Interviewer: What is the target, and where is the binding site?

Designer: It is a bacterial DUF4253 domain-containing protein, possibly just one domain of it. The site spans strands, a helical patch and a loop. All structures and binding outcomes here come from a prediction model, and none is measured experimentally.

Interviewer: The target sequence is MKVPTKNPYEVLGYFGMGGYNDCPLPAEQIAVAKYWYEKHGAVPAVITYDEIEFYVEKPVQTFEEAKKLAVEHYAFCYDIVDQCYGTFEKLADGLYKNIQWYFWWD

The starting binder, a nanobody, is QVQLVESGGGLVQPGRSLRLSCAASGYNVSNNRMAWYRQAPGKQRELVASIRFRDRTDYADSVKGRFTISRDNGKNTVYLQMNSLKPEDTAVYYCNVPIIDYWGQGTQVTVSS

Predicted structure:
Amino acid sequence: MKVPTKNPYEVLGYFGMGGYNDCPLPAEQIAVAKYWYEKHGAVPAVITYDEIEFYVEKPVQTFEEAKKLAVEHYAFCYDIVDQCYGTFEKLADGLYKNIQWYFWWD
Amino acid sequence: QVQLVESGGGLVQPGRSLRLSCAASGYNVSNNRMAWYRQAPGKQRELVASIRFRDRTDYADSVKGRFTISRDNGKNTVYLQMNSLKPEDTAVYYCNVPIIDYWGQGTQVTVSS
Repeated sequence: MKVPTKNPYEVLGYFGMGGYNDCPLPAEQIAVAKYWYEKHGAVPAVITYDEIEFYVEKPVQTFEEAKKLAVEHYAFCYDIVDQCYGTFEKLADGLYKNIQWYFWWD
Repeated sequence: QVQLVESGGGLVQPGRSLRLSCAASGYNVSNNRMAWYRQAPGKQRELVASIRFRDRTDYADSVKGRFTISRDNGKNTVYLQMNSLKPEDTAVYYCNVPIIDYWGQGTQVTVSS
């Protein structure tokens, strides 16, 4: 799908994902995605009605950074911890040096 | 740097099985999206199977029930188990990391009497 934007994070505004359960509204998704783009070069790569995958140009290189990032991920998507990884530490381990981030909402 | 090395292809009779392997380095296959594609002579490359977070899988209709994608996280390797092979499965099979559009060199599978 081709979208009229220069900023990769704005693609989330064109897919209409969100607004149910704990999934953020598109405007909230764009704001968080802009923050991660600036900090980590993270761009949306796969978007479905209930999933977002990011490609991450600058993955975190230390476990301490991964733990801080895990808190941000949890604030964006509770299900990634509550229904998937189970703990912040396990999420952090999955983020450590990983060029792919994954989110899913029940 | 990401590298993908496919193996396990060969010549087999119809109805037989093969298991393809894709050994990855520089990319962790655990919980991350991986795919198998194939390309027969004169045709476009087509998706065969994908595996993603929590081992969720998708398959092309032509292979459903016959092929199974899986992975061994300890070996950082993705597999394609191909059962009940048919001549139309003859192709070069490629392992792929979709998020960065990275492809292995491919392994030839030939199904012929």

Numbering runs sequentially along each chain, without an antibody scheme. What happens with the binder mutant N32M/R56M?

Designer: Originally, N32 in CDR1 hydrogen-bonds to target N98 and rests against target Q100, while R56 in CDR2 forms a salt bridge with target E51. Computed binding goes up greatly, and this mutant becomes the baseline. M32 still meets Q100, and M56 has no lasting contact. Binder R33 now bridges to E51 and touches target V46, while binder N31's backbone bonds to Q100 and binder Y27 loses its bond there. R33 may take over R56's role, but neither swap can be credited alone.

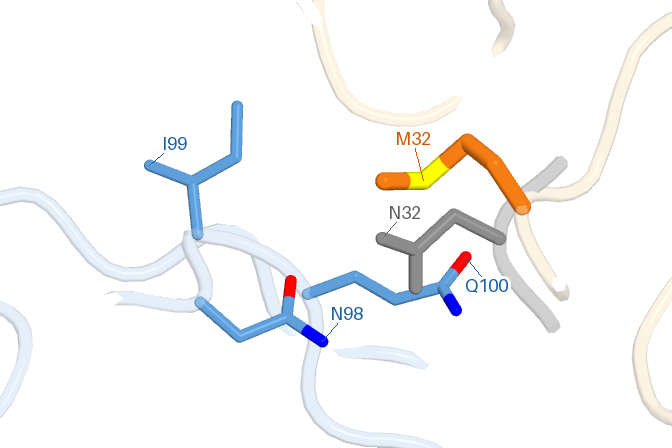
N32M beside target N98, I99 and Q100, with the old side chain gray, the new one orange and target residues blue. Here and below, any dashes link polar atoms that lie close in one sampled model; the discussion ignores those that don't recur across predictions.

Interviewer: What about R33N/I100D?

Designer: R33, in CDR1, touches target V46, pairs with E51 and E53, and bonds to Q100 through its backbone. Binder I100, in CDR3, leans on target Y55. The mutant is predicted to bind much more weakly, with no reliable placement. Losing a positive charge and adding a negative one probably suits this acidic surface poorly.

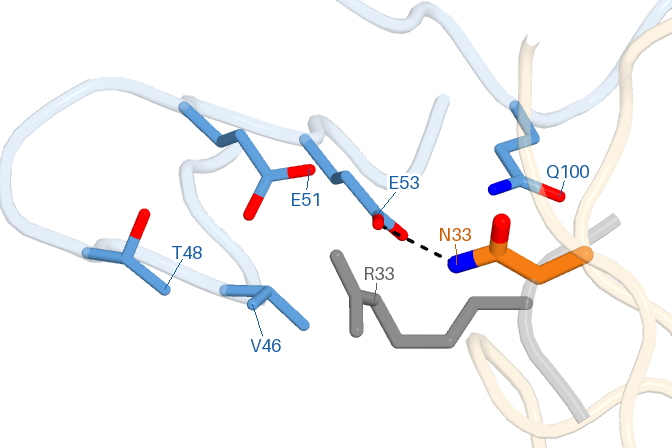
R33N near target V46, E51 and E53.

Interviewer: And Y27I/R54Y? In CDR1, Y27 touches target I99. In CDR2, R54 lies against target C84 and bonds to Q83's backbone.

Designer: Predicted affinity decreases sharply, and the binder's position is uncertain. Tyrosine may be unable to reproduce arginine's bond to the helix, though either swap could be responsible.

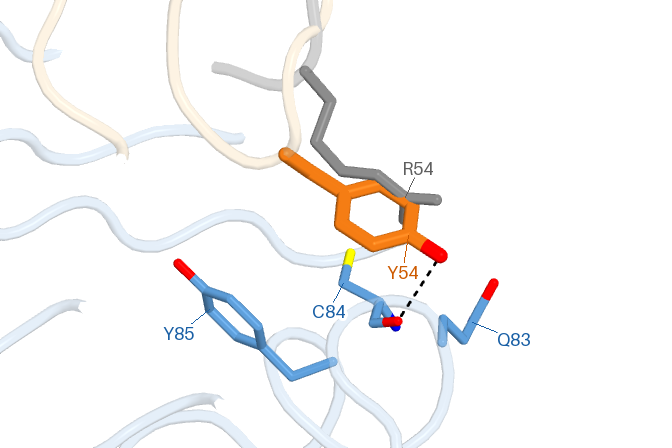
R54Y by target Q83, C84 and Y85.

Interviewer: R33H/I100L returns to the arginine at the target's glutamates and the isoleucine at its Y55. How does it fare?

Designer: It is far inferior by the score, without a dependable pose. Histidine is shorter and mostly neutral, so it probably cannot replace both salt bridges.

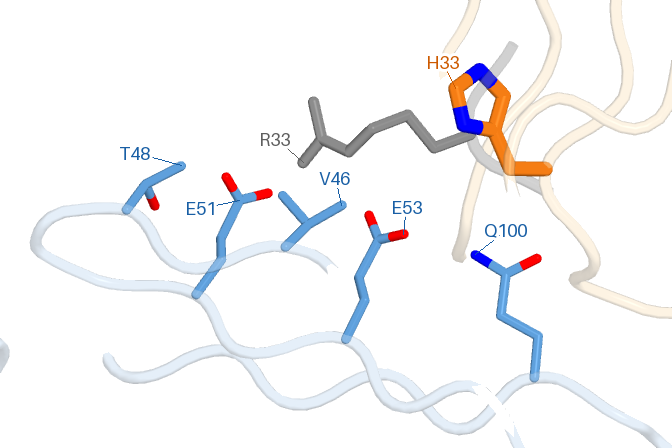
R33H near target V46, E51 and E53.

Interviewer: What if Y27H/R33N replaces the tyrosine on target I99 along with that arginine?

Designer: Computed binding goes down. H27 still touches I99. N33 hydrogen-bonds to target E53 and keeps the backbone bond to Q100, but the salt bridges disappear. Binder N28 gains bonds to the backbone of target D93, Y96 and K97, while binder N31 and R54 lose their hydrogen bonds. A neutral bond seems a poor substitute for two charge pairs.

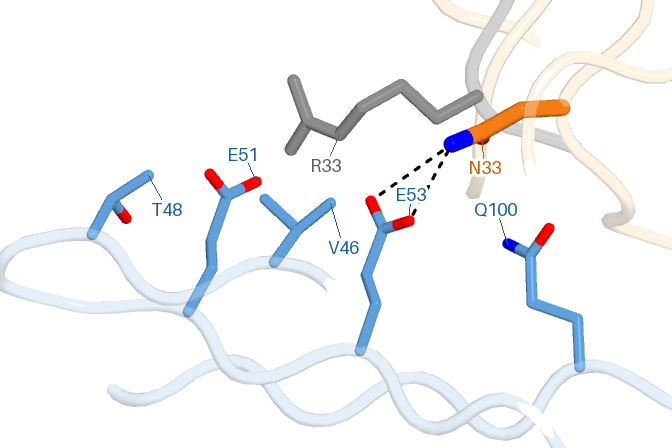
R33N with target E51, E53 and Q100.

Interviewer: Take Y27M/I99W. Y27 meets the target's I99, while the binder's own I99, in CDR3, sits against target A45, Y55 and Q100.

Designer: This pair is predicted to diminish binding severely. M27 only grazes target K97, and W99 reaches V46 but leaves Y55. Binder N28 again bonds to the target backbone, but N31 loses its bond and R33 loses V46 and E51. The bulky tryptophan may push the binder out of register.

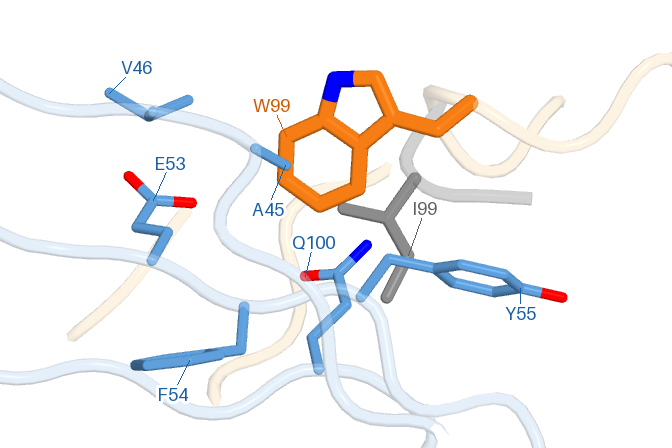
I99W near target A45, V46 and Y55, with the old binder overlaid on the new pose.

Interviewer: How about Y27F/F53L?

Designer: Besides Y27's contact with target I99, this changes F53 in CDR2, which nestles among target I80, C84, Y85 and Y102. The mutant is predicted to bind far more weakly, and the model cannot place it with confidence. Leucine may fill that hydrophobic pocket less well than a flat ring.

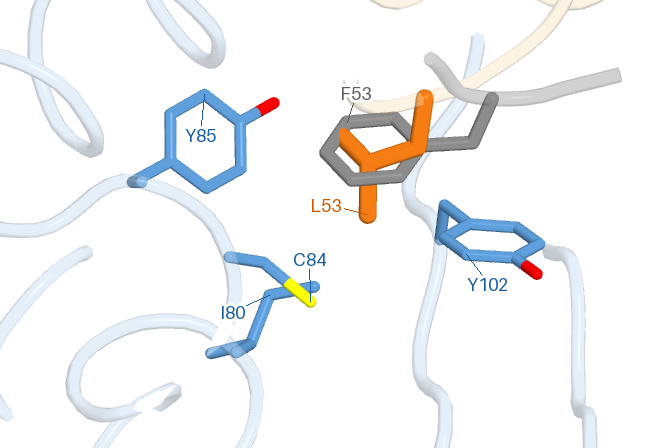
F53L among target I80, C84, Y85 and Y102.

Interviewer: F53L/I100M changes that pocket residue and the isoleucine against target Y55. What is the prediction?

Designer: Predicted affinity decreases steeply, with no trustworthy arrangement. Both replacements are hydrophobic, which suggests that shape matters too.

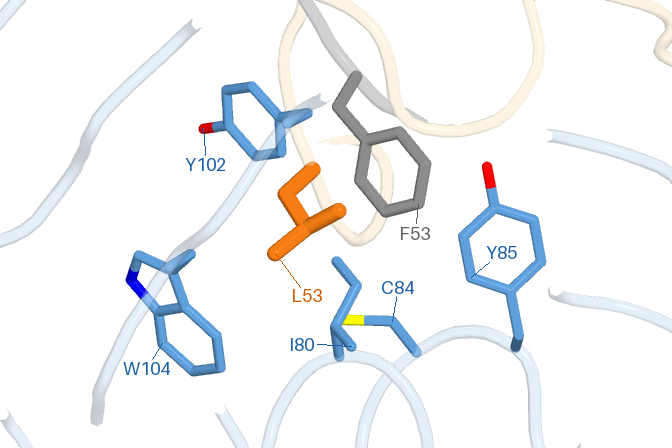
F53L with target I80, Y85, Y102 and W104.

Interviewer: And F53L/I99H, altering the pocket ring and the isoleucine on target A45, Y55 and Q100?

Designer: Computed binding goes down a long way, and the pose is again unresolved. F53L is a recurring suspect, but polar histidine may also fit isoleucine's site badly.

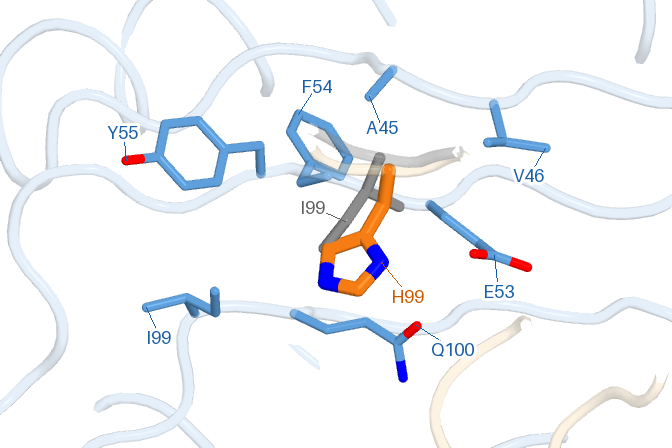
I99H near target A45, Y55 and Q100, with the mutant overlaid on the earlier pose.

Interviewer: R33H/R54K replaces the arginines at the target's glutamates and at its Q83 and C84. What follows?

Designer: By the score it is much inferior, and no convincing complex emerges. Lysine preserves the charge at 54, but its effect cannot be separated from the likely loss of R33's salt bridges.

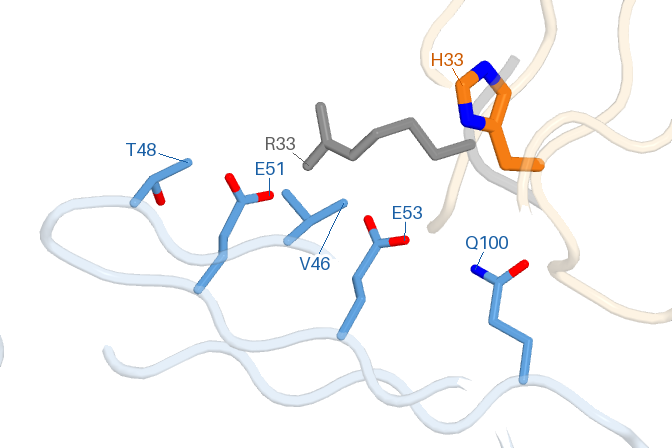
R33H beside target E51, E53 and Q100.

Interviewer: In M32Q/I99W, both original residues touch target Q100, and the isoleucine also meets A45 and Y55. What happens?

Designer: The swaps are predicted to diminish binding greatly, leaving the placement in doubt. Tryptophan may again be too large, though glutamine's added polarity could contribute.

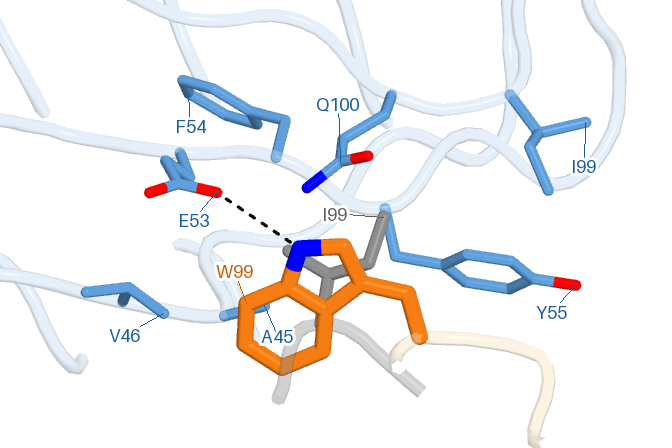
I99W by target A45, Y55 and Q100.

Interviewer: What of Y27L/F53Y, at the residues touching target I99 and the hydrophobic pocket?

Designer: Predicted affinity decreases markedly, and no pose is credible. The pocket may lack room or a partner for tyrosine's hydroxyl, but Y27L clouds that reading.

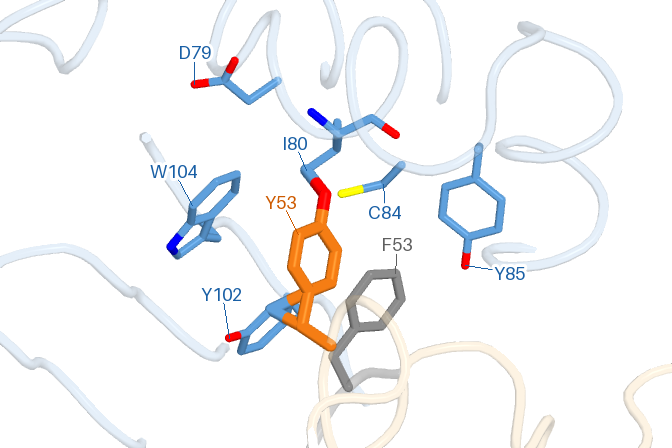
F53Y among target I80, C84, Y85 and Y102.

Interviewer: Consider R52K/P98V. In CDR2, R52 forms a salt bridge with target E51. In CDR3, P98 just brushes target V46.

Designer: This mutant is predicted to bind more tightly and becomes the baseline. K52 keeps the bridge and also lies against E51, V98 still only brushes V46, and binder M32 gains contact with target I99. Lysine may fit more snugly, or removing proline may relax CDR3.

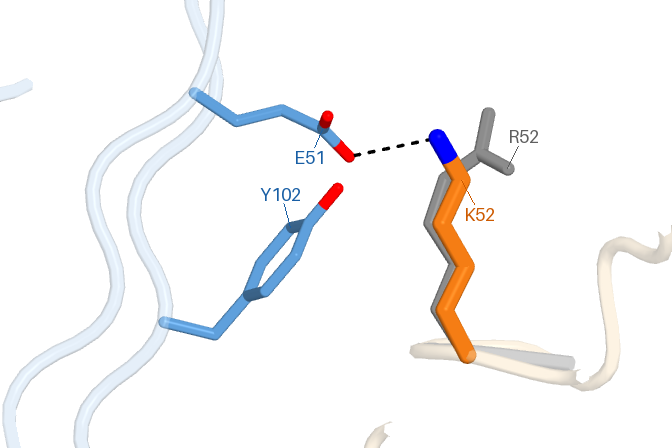
R52K beside target E51 and Y102.

Interviewer: What does M32Y/I99T do? Both original residues now touch target I99 and Q100, and the isoleucine also meets A45 and Y55.

Designer: Computed binding goes down sharply. Y32 adds contact and a hydrogen bond with target N98, while T99 bonds to target E53 and Q100 but loses A45 and I99. The new bonds may not repay the lost hydrophobic contact, since polar groups must shed water to form them.

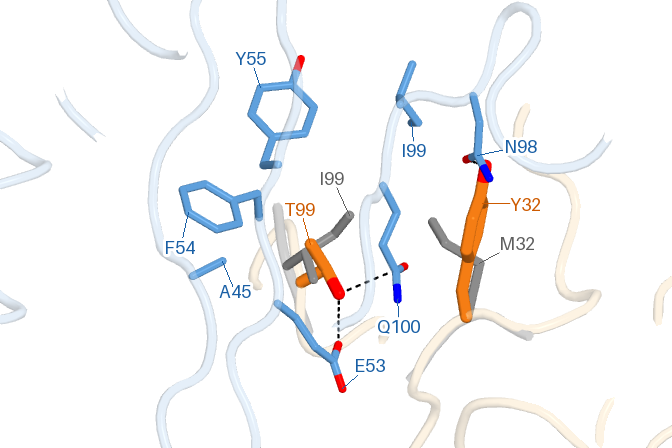
I99T and M32Y with target E53, N98, I99 and Q100.

Interviewer: And F53W/I99L, changing the pocket ring and that same isoleucine?

Designer: It is far inferior by the score. W53 touches the same pocket residues, but L99 loses target A45 and I99. Binder M32 also loses target I99, and R54 its bond to Q83. A larger ring and different branching may unsettle neighboring contacts.

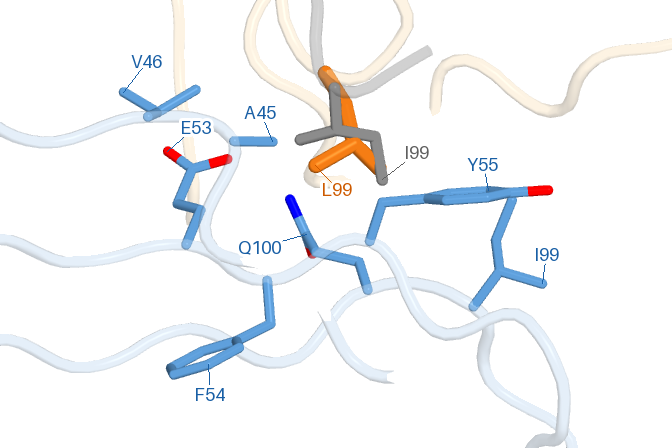
I99L near target A45, Y55 and I99.

Interviewer: K52N/F53Y changes the lysine paired with target E51 and the pocket phenylalanine. What is the result?

Designer: It is predicted to bind much more weakly, with no settled position. Asparagine cannot form the salt bridge, and the added hydroxyl may again suit the pocket poorly.

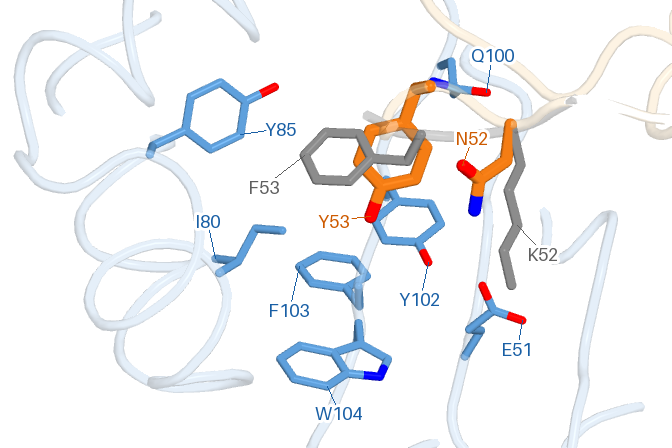
F53Y and K52N near target E51, Y85 and Y102, with the mutant overlaid on the earlier pose.

Interviewer: How about Y27H/N28T in CDR1? Y27 now only skims target I99, and N28 has no lasting contact.

Designer: Predicted affinity increases, making this the baseline. H27 rests against target N98 and I99 and hydrogen-bonds to I99's backbone, while T28 makes no stable contact. The smaller, polar ring may suit this loop. That points to R33N in the earlier Y27H/R33N decline, although Y27H is never tested alone.

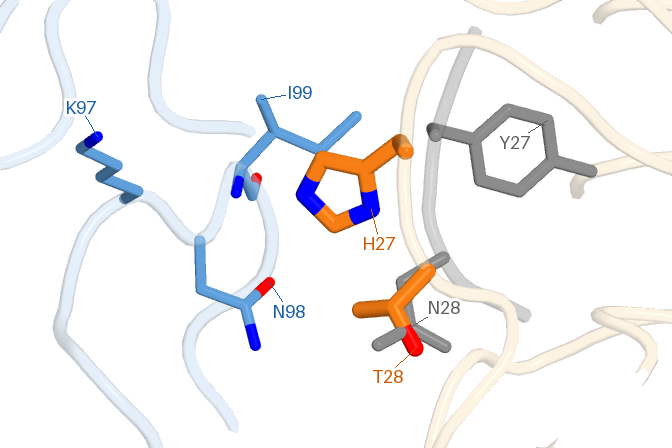
Y27H and N28T by target K97, N98 and I99.

Interviewer: What does F53W/I99L do on this baseline, where F53 still occupies the pocket and binder I99 meets target A45, Y55, I99 and Q100?

Designer: Computed binding goes down greatly. W53 retains the pocket contacts, and L99 trades target A45 for E53. Binder R33 loses its close packing with E53 and its backbone bond to Q100, so the pair again seems to disturb its neighbors.

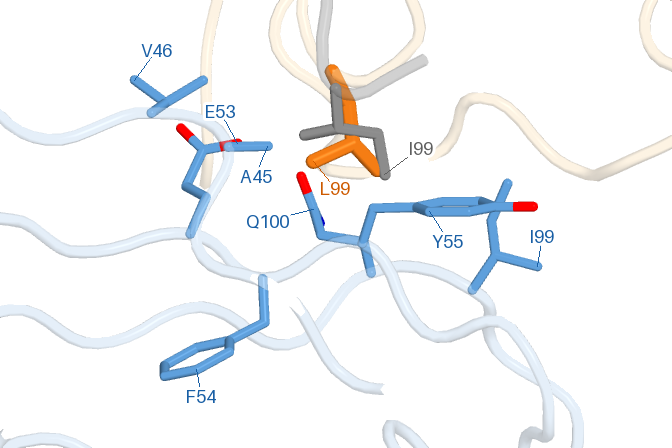
I99L near target A45, E53 and Y55.

Interviewer: Which design comes out best overall?

Designer: The one carrying Y27H/N28T/N32M/R52K/R56M/P98V. It has a confidently modelled interface and is predicted to bind far more tightly than the start. Its sequence is QVQLVESGGGLVQPGRSLRLSCAASGHTVSNMRMAWYRQAPGKQRELVASIKFRDMTDYADSVKGRFTISRDNGKNTVYLQMNSLKPEDTAVYYCNVVIIDYWGQGTQVTVSS

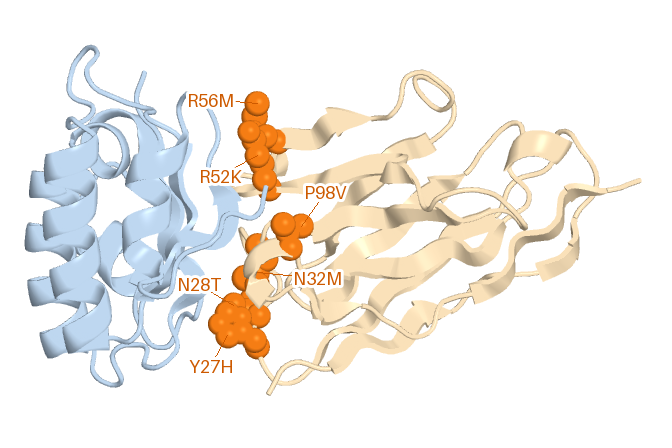
The final complex, with the target pale blue, the binder pale orange and side chains that differ from the start as orange spheres.

Interviewer: What does this target want from a binder?

Designer: The predictions favor positive side chains facing target E51 and E53, with arginine at binder position 33 reaching both and lysine at 52 meeting E51. They favor phenylalanine at 53 for the pocket of target I80, C84, Y85 and Y102, with arginine at 54 bonding to the adjacent helix. Isoleucines at binder 99 and 100 cover the surface around target Y55, while histidine at 27 and methionine at 32 suit the target's N98 to Q100 stretch.

Because the swaps come in pairs, individual preferences remain inferences. The pattern argues against removing the charge at 33 or 52, resizing or adding a hydroxyl to the ring at 53, and making 99 bulkier, polar or differently branched.